The target is the RRM domain of human methenyltetrahydrofolate synthase domain-containing protein.

Target sequence: ADVYVGNLPGDARVSDLKRALRELGSVPLRLTWQGPRRRAFLHYPDSAAAQQAVSCLQGLRLGTDTLRVALARQ

Starting antibody Fv, with heavy (HC) and light (LC) chains each numbered sequentially: VH: QVQLVQSGAEVKKPGSSVKVSCKASGYTFTSYDMNWVRQAPGQGLEYLGIILPKYDATNYNEKFKGRVTITADKSTSTAYMELSSLRSEDTAVYYCARFPLPRGGNFGEEVVWGQGTMVTVSS VL: DVVMTQSPLSLPVTLGQPASISCRSSQSLLDTNGKTFLYWFQQRPGQSPRRLIYQVSNRDSGVPDRFSGSGSGTDFTLKISRVEAEDVGVYYCMQVFTLRYTFGQGTKLEIK

Computed backbone of the complex, before any changes:
């Protein structure tokens, strides 16, 4: 199950997102980084883990940008 | 020992802004989150928001979104909370508080509070 | 945001008697790792709040064992087995499941 993370800051680094996910207890199996598009996809083993990640990241701001976080379509 | 020392009391007029500081010592500032909580006289605790200083990452209580800004200066281990467009109902004691990361390895560590900063908004 | 609802809001108790405070959350606080993210705080008159209980039932260091927490999912209880004079104050539940932490309204414990 996949989680979409959008509206990443233009200077965001994948390493910072990975560390934040570890500290928030929401480490994905894989992370697909699309920095030029200001988005990333987080790949979780099941929908329960994906839903928890959405709950933990919802409303989070990096700098002045509020992340857009949602379950991704299959 | 872990200490959070807040800036002093403020008296403000409606429509103005206030910025409260919270200087941390005795621990690694970037390893914990910093929280802001307020309490109006005779009222309960009200959560304002959080900063993760390591990432400059914040999240705000929806009630205060648009009026509250939480920042941190890692070089001085100091967190700040700024509340704008003040109203008389913003009169309260404002606390900073260091919480352990709930899902982190430090989840059982103590919660440490600042001494509180009284902000009075009088018209 | 997650709404935390406490009852009662005022709790007069005779010294030495038990006290019980209920807290309900608007959503489950149980995560996928089996941990439940609920705290209890005590605020004595004129003092900063103090956490008593984390993860539903774990007492913080220095908290007397007459305080106990229980519950699951959305329904939680703080109990004081024998109320002492030093227990006067306001008790809050708090969810830390999401990064937008929220408090209950508080329960004011008084000695009759």
């Amino acid at each position: 199950a996949d989680v979409y993370v959008g509206n990443l800051p233009g200077d965001a680094r994948v390493s910072d997102l990975k560390r934040a996910l570890r500290e928030l207890g929401s480490v994905p199996l894989r992370l697909t980084w699309q920095g030029p598009r200001r988005r990333a996809f987080l790949h979780y083993p099941d929908s329960a883990a994906a839903q928890q990640a959405v709950s933990c990241l919802q409303g989070l701001r990096l700098g002045t940008d509020t992340l857009r976080v949602a379950l991704a379509r299959q | 020992q872990v200490q959070l020392v807040q800036s002093g009391a403020e008296v403000k007029k409606p429509g103005s802004s206030v910025k409260v500081s919270c200087k941390a010592s005795g621990y690694t500032f970037t390893s914990y989150d910093m929280n802001w909580v307020r309490q109006a006289p005779g009222q309960g605790l009200e959560y304002l928001g959080i900063i993760l200083p390591k990432y400059d990452a914040t999240n705000y209580n929806e009630k205060f979104k648009g009026r509250v800004t939480i920042t941190a200066d890692k070089s001085t281990s100091t967190a700040y909370m700024e509340l704008s467009s003040l109203r008389s109902e913003d009169t309260a004691v404002y606390y900073c508080a260091r919480f352990p990361l709930p899902r982190g390895g430090n989840f059982g560590e103590e919660v440490v509070w600042g001494q509180g900063t009284m902000v009075t908004v009088s018209s | 945001d997650v709404v935390m609802t406490q009852s009662p809001l005022s709790l007069p108790v005779t010294l030495g008697q038990p006290a019980s405070i209920s807290c309900r959350s608007s959503q489950s606080l149980l995560d996928t790792n089996g941990k439940t993210f609920l705290y209890w705080f005590q605020q004595r008159p004129g003092q900063s709040p103090r956490r008593l209980i984390y993860q539903v039932s774990n007492r913080d260091s220095g908290v007397p064992d007459r305080f106990s927490g229980s519950g699951s999912g959305t329904d939680f209880t703080l109990k004081i087995s024998r109320v002492e004079a030093e227990d006067v104050g306001v008790y809050y539940c708090m969810q830390v499941f999401t990064l937008r932490y929220t408090f209950g309204q508080g329960t004011k414990l008084e000695i009759k």

Every structure and binding outcome here is a computed prediction, and nothing has been measured.

## LC 97 and 99

Does LC F97I + L99D enhance binding? No, predicted binding falls sharply. In CDR-L3, LC Phe97 grazes the target's Ser55 and Cys56, while LC Leu99 rests against its Leu24. The candidate cannot be placed reliably, so its contacts are unknown, but a charge beside that hydrophobic leucine may be costly.

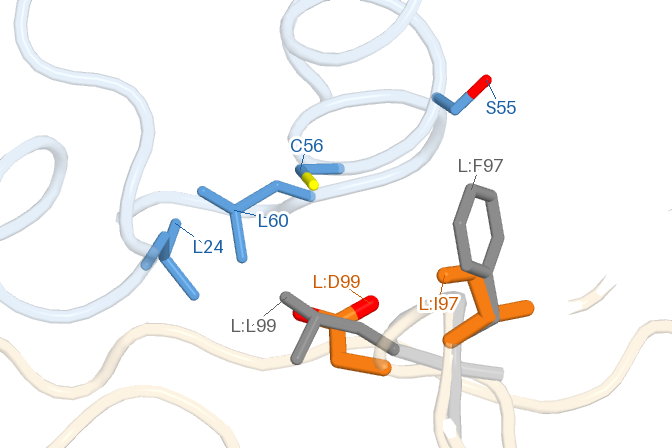
LC F97I + L99D laid onto the earlier pose near target Leu24, Ser55, Cys56 and Leu60, with old side chains gray, new ones orange and target residues blue. The close-ups each come from a single predicted structure, whose polar contacts are dashed; only those that persist from model to model count as bonds in the text.

## HC 33

Is HC D33L likely to reinforce the interaction? Yes, predicted binding improves, making this the running best. The CDR-H1 aspartate has no steady partner, whereas leucine brushes target Leu24, which HC Leu52 now also meets. HC Tyr55 and HC Asn59 lose some packing, but trading a charge for a nonpolar group near target Leu24 seems to outweigh that.

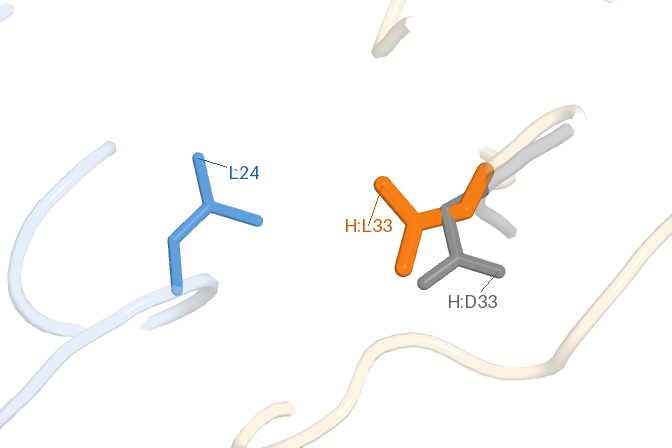
HC D33L beside target Leu24.

## HC 55 and 102

Is HC Y55D + P102Y an improvement over the running best? No, it is a large predicted step backward. HC Tyr55 lies against the target's Asp16, Arg19 and Ala20 and hydrogen-bonds to its Glu23. Aspartate gains a salt bridge to target Arg19 but probably repels that glutamate. HC Tyr102 adds contact with target Cys56, while HC Asp56 loses its backbone hydrogen bond to target Gly63.

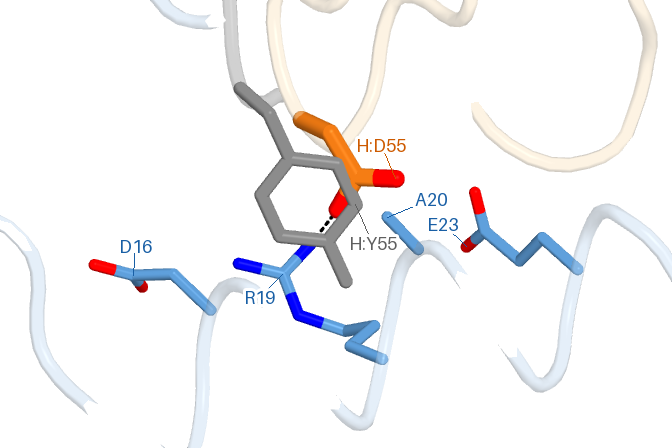
HC Y55D with target Asp16, Arg19, Ala20 and Glu23.

## HC 57 and 104

What does HC A57L + G104Y do to binding? The predicted effect is favourable, and both replacements are kept. The small original residues only skim the surface. Now HC Leu57 in CDR-H2 nestles against target Leu60 and Leu62, and HC Tyr104 in CDR-H3 lies along target Arg22 and Glu23. Both plausibly bury more surface, though their contributions cannot be separated.

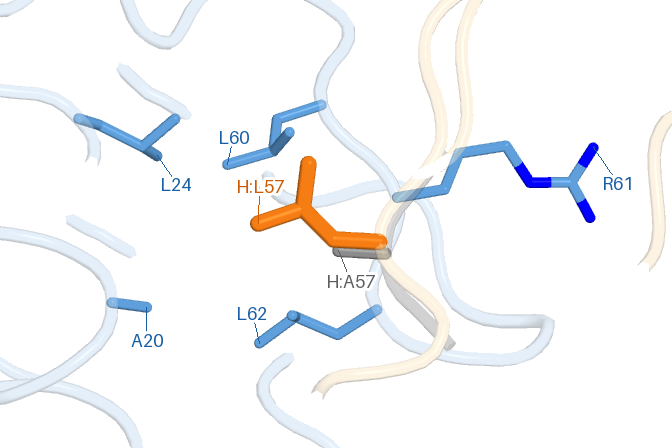
HC A57L with target Ala20, Leu24, Leu60, Arg61 and Leu62.

## HC 31 and 104

Does HC S31D + Y104L enhance binding? No, it greatly reduces predicted binding. HC Leu104 meets target Arg22 and Glu23 as tyrosine does, and neither residue at HC 31 holds a steady contact. The contacts leave this drop unexplained.

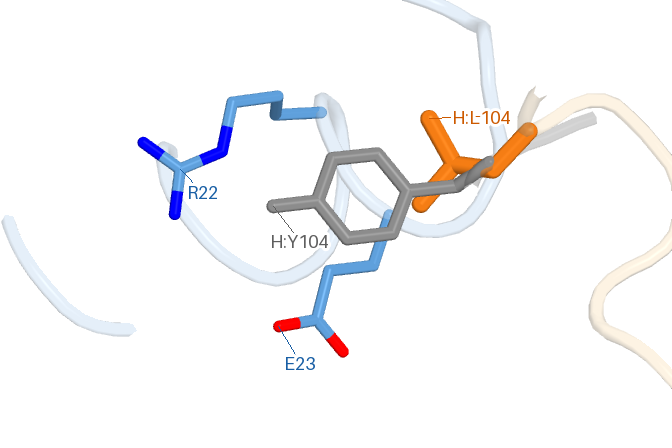
HC Y104L beside target Arg22 and Glu23.

## HC 104 and LC 37

Is HC Y104G + LC F37L likely to reinforce the interaction? No, it is predicted to undermine it badly. Glycine gives up the ring's packing against target Arg22 and Glu23 and may loosen the loop. LC 37 has no steady target contact in either form, though an indirect effect is possible.

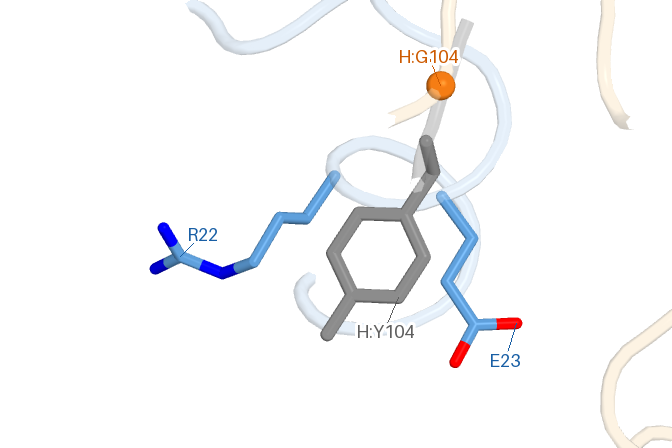
HC Y104G beside target Arg22 and Glu23.

## HC 52 and 54

Does HC L52T + K54Y improve on the running best? No, it is predicted to be far worse. In the running best, HC Lys54 forms a salt bridge with target Glu23, which HC Leu52 just reaches. No dependable pose emerges for the candidate, but tyrosine cannot supply that positive charge, which may be part of the cost.

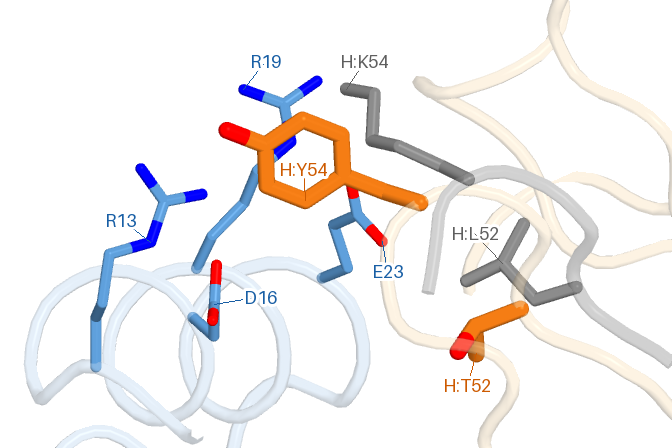
HC L52T + K54Y with target Arg13, Asp16, Arg19 and Glu23.

## HC 57 and 103

How does HC L57E + R103K affect binding? Predicted binding suffers heavily. HC Leu57 sits against target Leu60 and Leu62, and HC Arg103 against target Leu24 and Gly25. The candidate's placement is uncertain, but glutamate would probably suit the leucine pair poorly, and lysine lacks arginine's broad, flat tip.

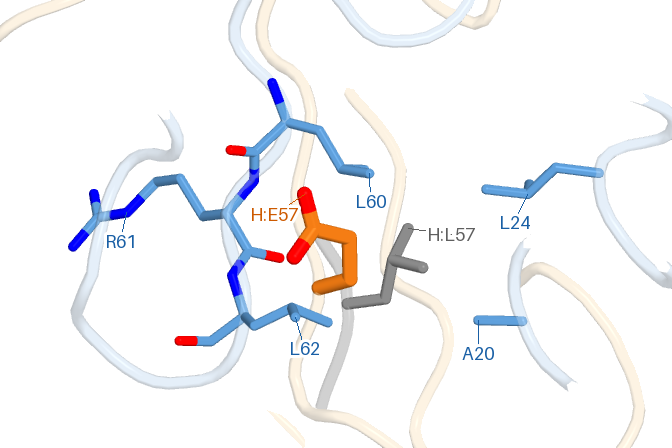
HC L57E laid onto the earlier pose near target Leu24, Leu60, Arg61 and Leu62.

## HC 59 and LC 97

Does HC N59Q + LC F97Y enhance binding? Yes, predicted binding improves, and the pair joins the running best. Glutamine keeps asparagine's hydrogen bond to the backbone of target Gln58 and, being one carbon longer, also reaches target Leu60. LC Tyr97 touches target Gln52 more lightly than phenylalanine does, while LC Arg100 gains its own bond to the target's Gln58 backbone. Either replacement, or both, could be responsible.

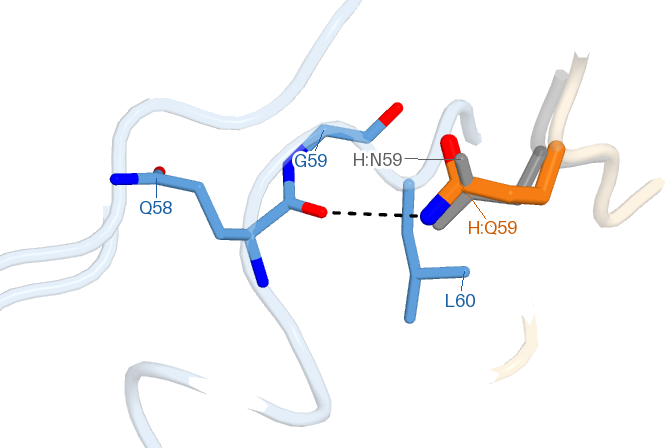
HC N59Q with target Gln58, Gly59 and Leu60.

## LC 97

Is LC Y97R likely to reinforce the interaction? No, it is expected to weaken it. Both side chains only graze target Gln52, Ser55 and Cys56, but LC Arg100 loses its bond to target Gln58. Tyrosine may help arrange the loop for that bond.

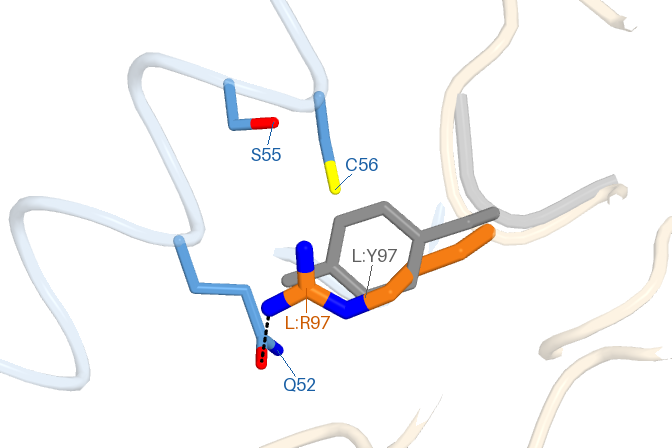
LC Y97R with target Gln52, Ser55 and Cys56.

## HC 59 and 104

Is HC Q59N + Y104G an improvement over the running best? No, the prediction is a major step backward. Asparagine keeps its hydrogen bond but loses target Leu60, and glycine forfeits the packing against target Arg22 and Glu23. The LC Arg100 bond also disappears, so LC Tyr97 alone seems unable to secure it.

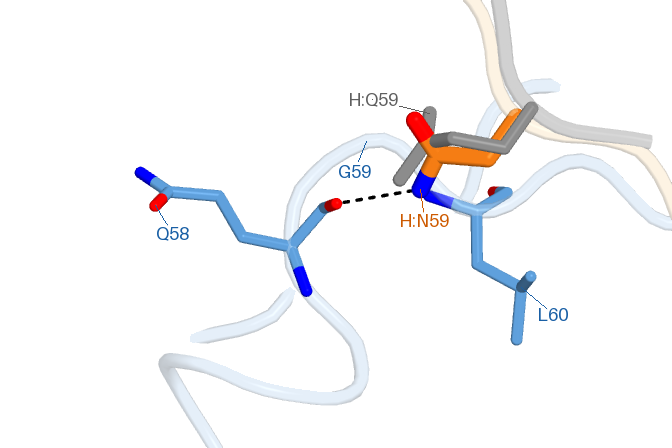
HC Q59N with target Gln58, Gly59 and Leu60.

## LC 32 and 97

What is the effect of LC T32S + Y97Q? It is strongly unfavourable for predicted binding. In CDR-L1, serine preserves the hydrogen bonds to target Gln52 but, lacking threonine's methyl group, no longer fits closely against that residue or target Ala48. LC Gln97 finds no steady partner, and HC Tyr104 loses target Arg22. These losses may add up.

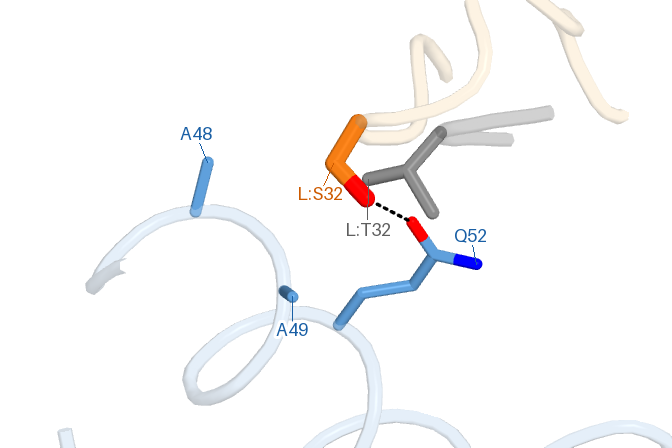
LC T32S with target Ala48, Ala49 and Gln52.

## HC 101 and LC 97

Does HC L101F + LC Y97F enhance binding? No, it reduces predicted binding. HC Phe101 meets target Glu23 as leucine does, but HC Tyr55 stops packing there, perhaps through crowding. LC Phe97 leans on target Gln52, and the LC Arg100 bond survives without the tyrosine hydroxyl. Neither replacement can be singled out.

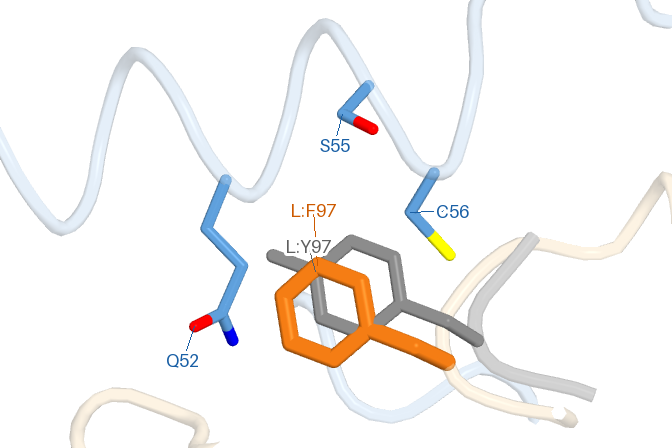
LC Y97F with target Gln52, Ser55 and Cys56.

## HC 58 and 103

Is HC T58Y + R103G likely to reinforce the interaction? No, predicted binding is severely undermined. HC Thr58 pairs backbone to backbone with target Arg61, an arrangement a bulky ring might disturb. Glycine removes the side chain covering target Leu24 and Gly25. Without a reliable pose, both explanations are tentative.

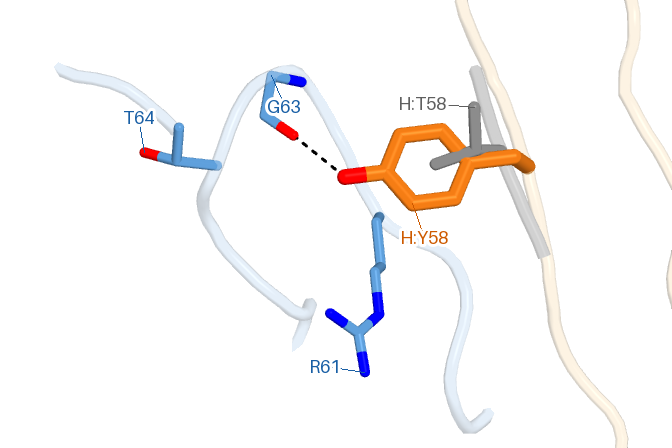
HC T58Y with target Arg61, Gly63 and Thr64.

## HC 59 and LC 97 again

Does HC Q59A + LC Y97R improve on the running best? No, it is predicted to fall far behind. Alanine cannot make glutamine's hydrogen bond to target Gln58 and only brushes target Gly59 and Leu60, while LC Arg97 scarcely reaches target Ser55. LC Arg100 loses its bond and HC Leu57 loses target Leu62, suggesting a looser hold on this target loop.

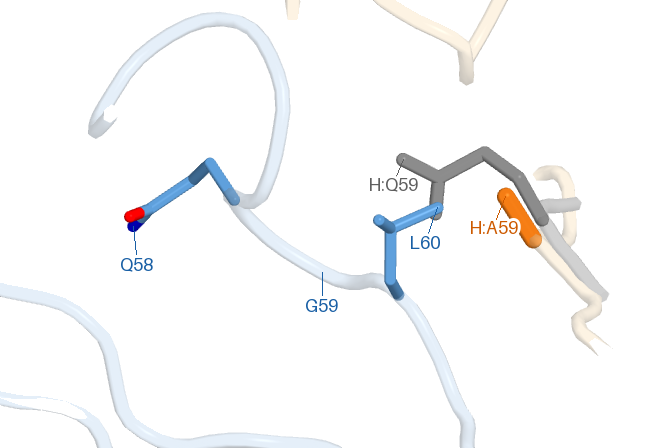
HC Q59A with target Gln58, Gly59 and Leu60.

## What the predictions favour

The best design carries HC D33L + A57L + N59Q + G104Y and LC F97Y. It has a confidently modelled interface and far better predicted binding than the start.

Final sequence: VH: QVQLVQSGAEVKKPGSSVKVSCKASGYTFTSYLMNWVRQAPGQGLEYLGIILPKYDLTQYNEKFKGRVTITADKSTSTAYMELSSLRSEDTAVYYCARFPLPRYGNFGEEVVWGQGTMVTVSS VL: DVVMTQSPLSLPVTLGQPASISCRSSQSLLDTNGKTFLYWFQQRPGQSPRRLIYQVSNRDSGVPDRFSGSGSGTDFTLKISRVEAEDVGVYYCMQVYTLRYTFGQGTKLEIK

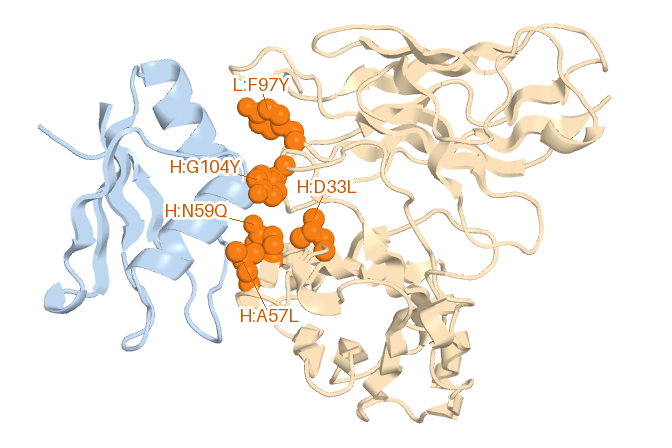
The final complex, with the target pale blue, the binder pale orange and side chains that differ from the start as orange spheres.

Around the target's Arg19 to Gly25, the predictions favour a positive charge at HC 54 and a hydrogen-bonding tyrosine at HC 55, both facing target Glu23, with packing from HC Leu101, HC Arg103 and HC Tyr104. At HC 33, near target Leu24, they prefer leucine to aspartate, the only gain traced to a single replacement.

Along the target's Gln58 to Gly63 loop, they favour backbone pairing through HC Asp56 and HC Thr58, a hydrophobic leucine at HC 57, and side chains long enough to hydrogen-bond to the target backbone, as HC Gln59 and LC Arg100 do. Near target Gln52, they prefer threonine at LC 32 and an aromatic ring at LC 97.

They argue against acidic residues facing the target's leucines or Glu23, against arginine at LC 97, and against trimming side chains that already pack well, though most of this evidence comes from paired replacements.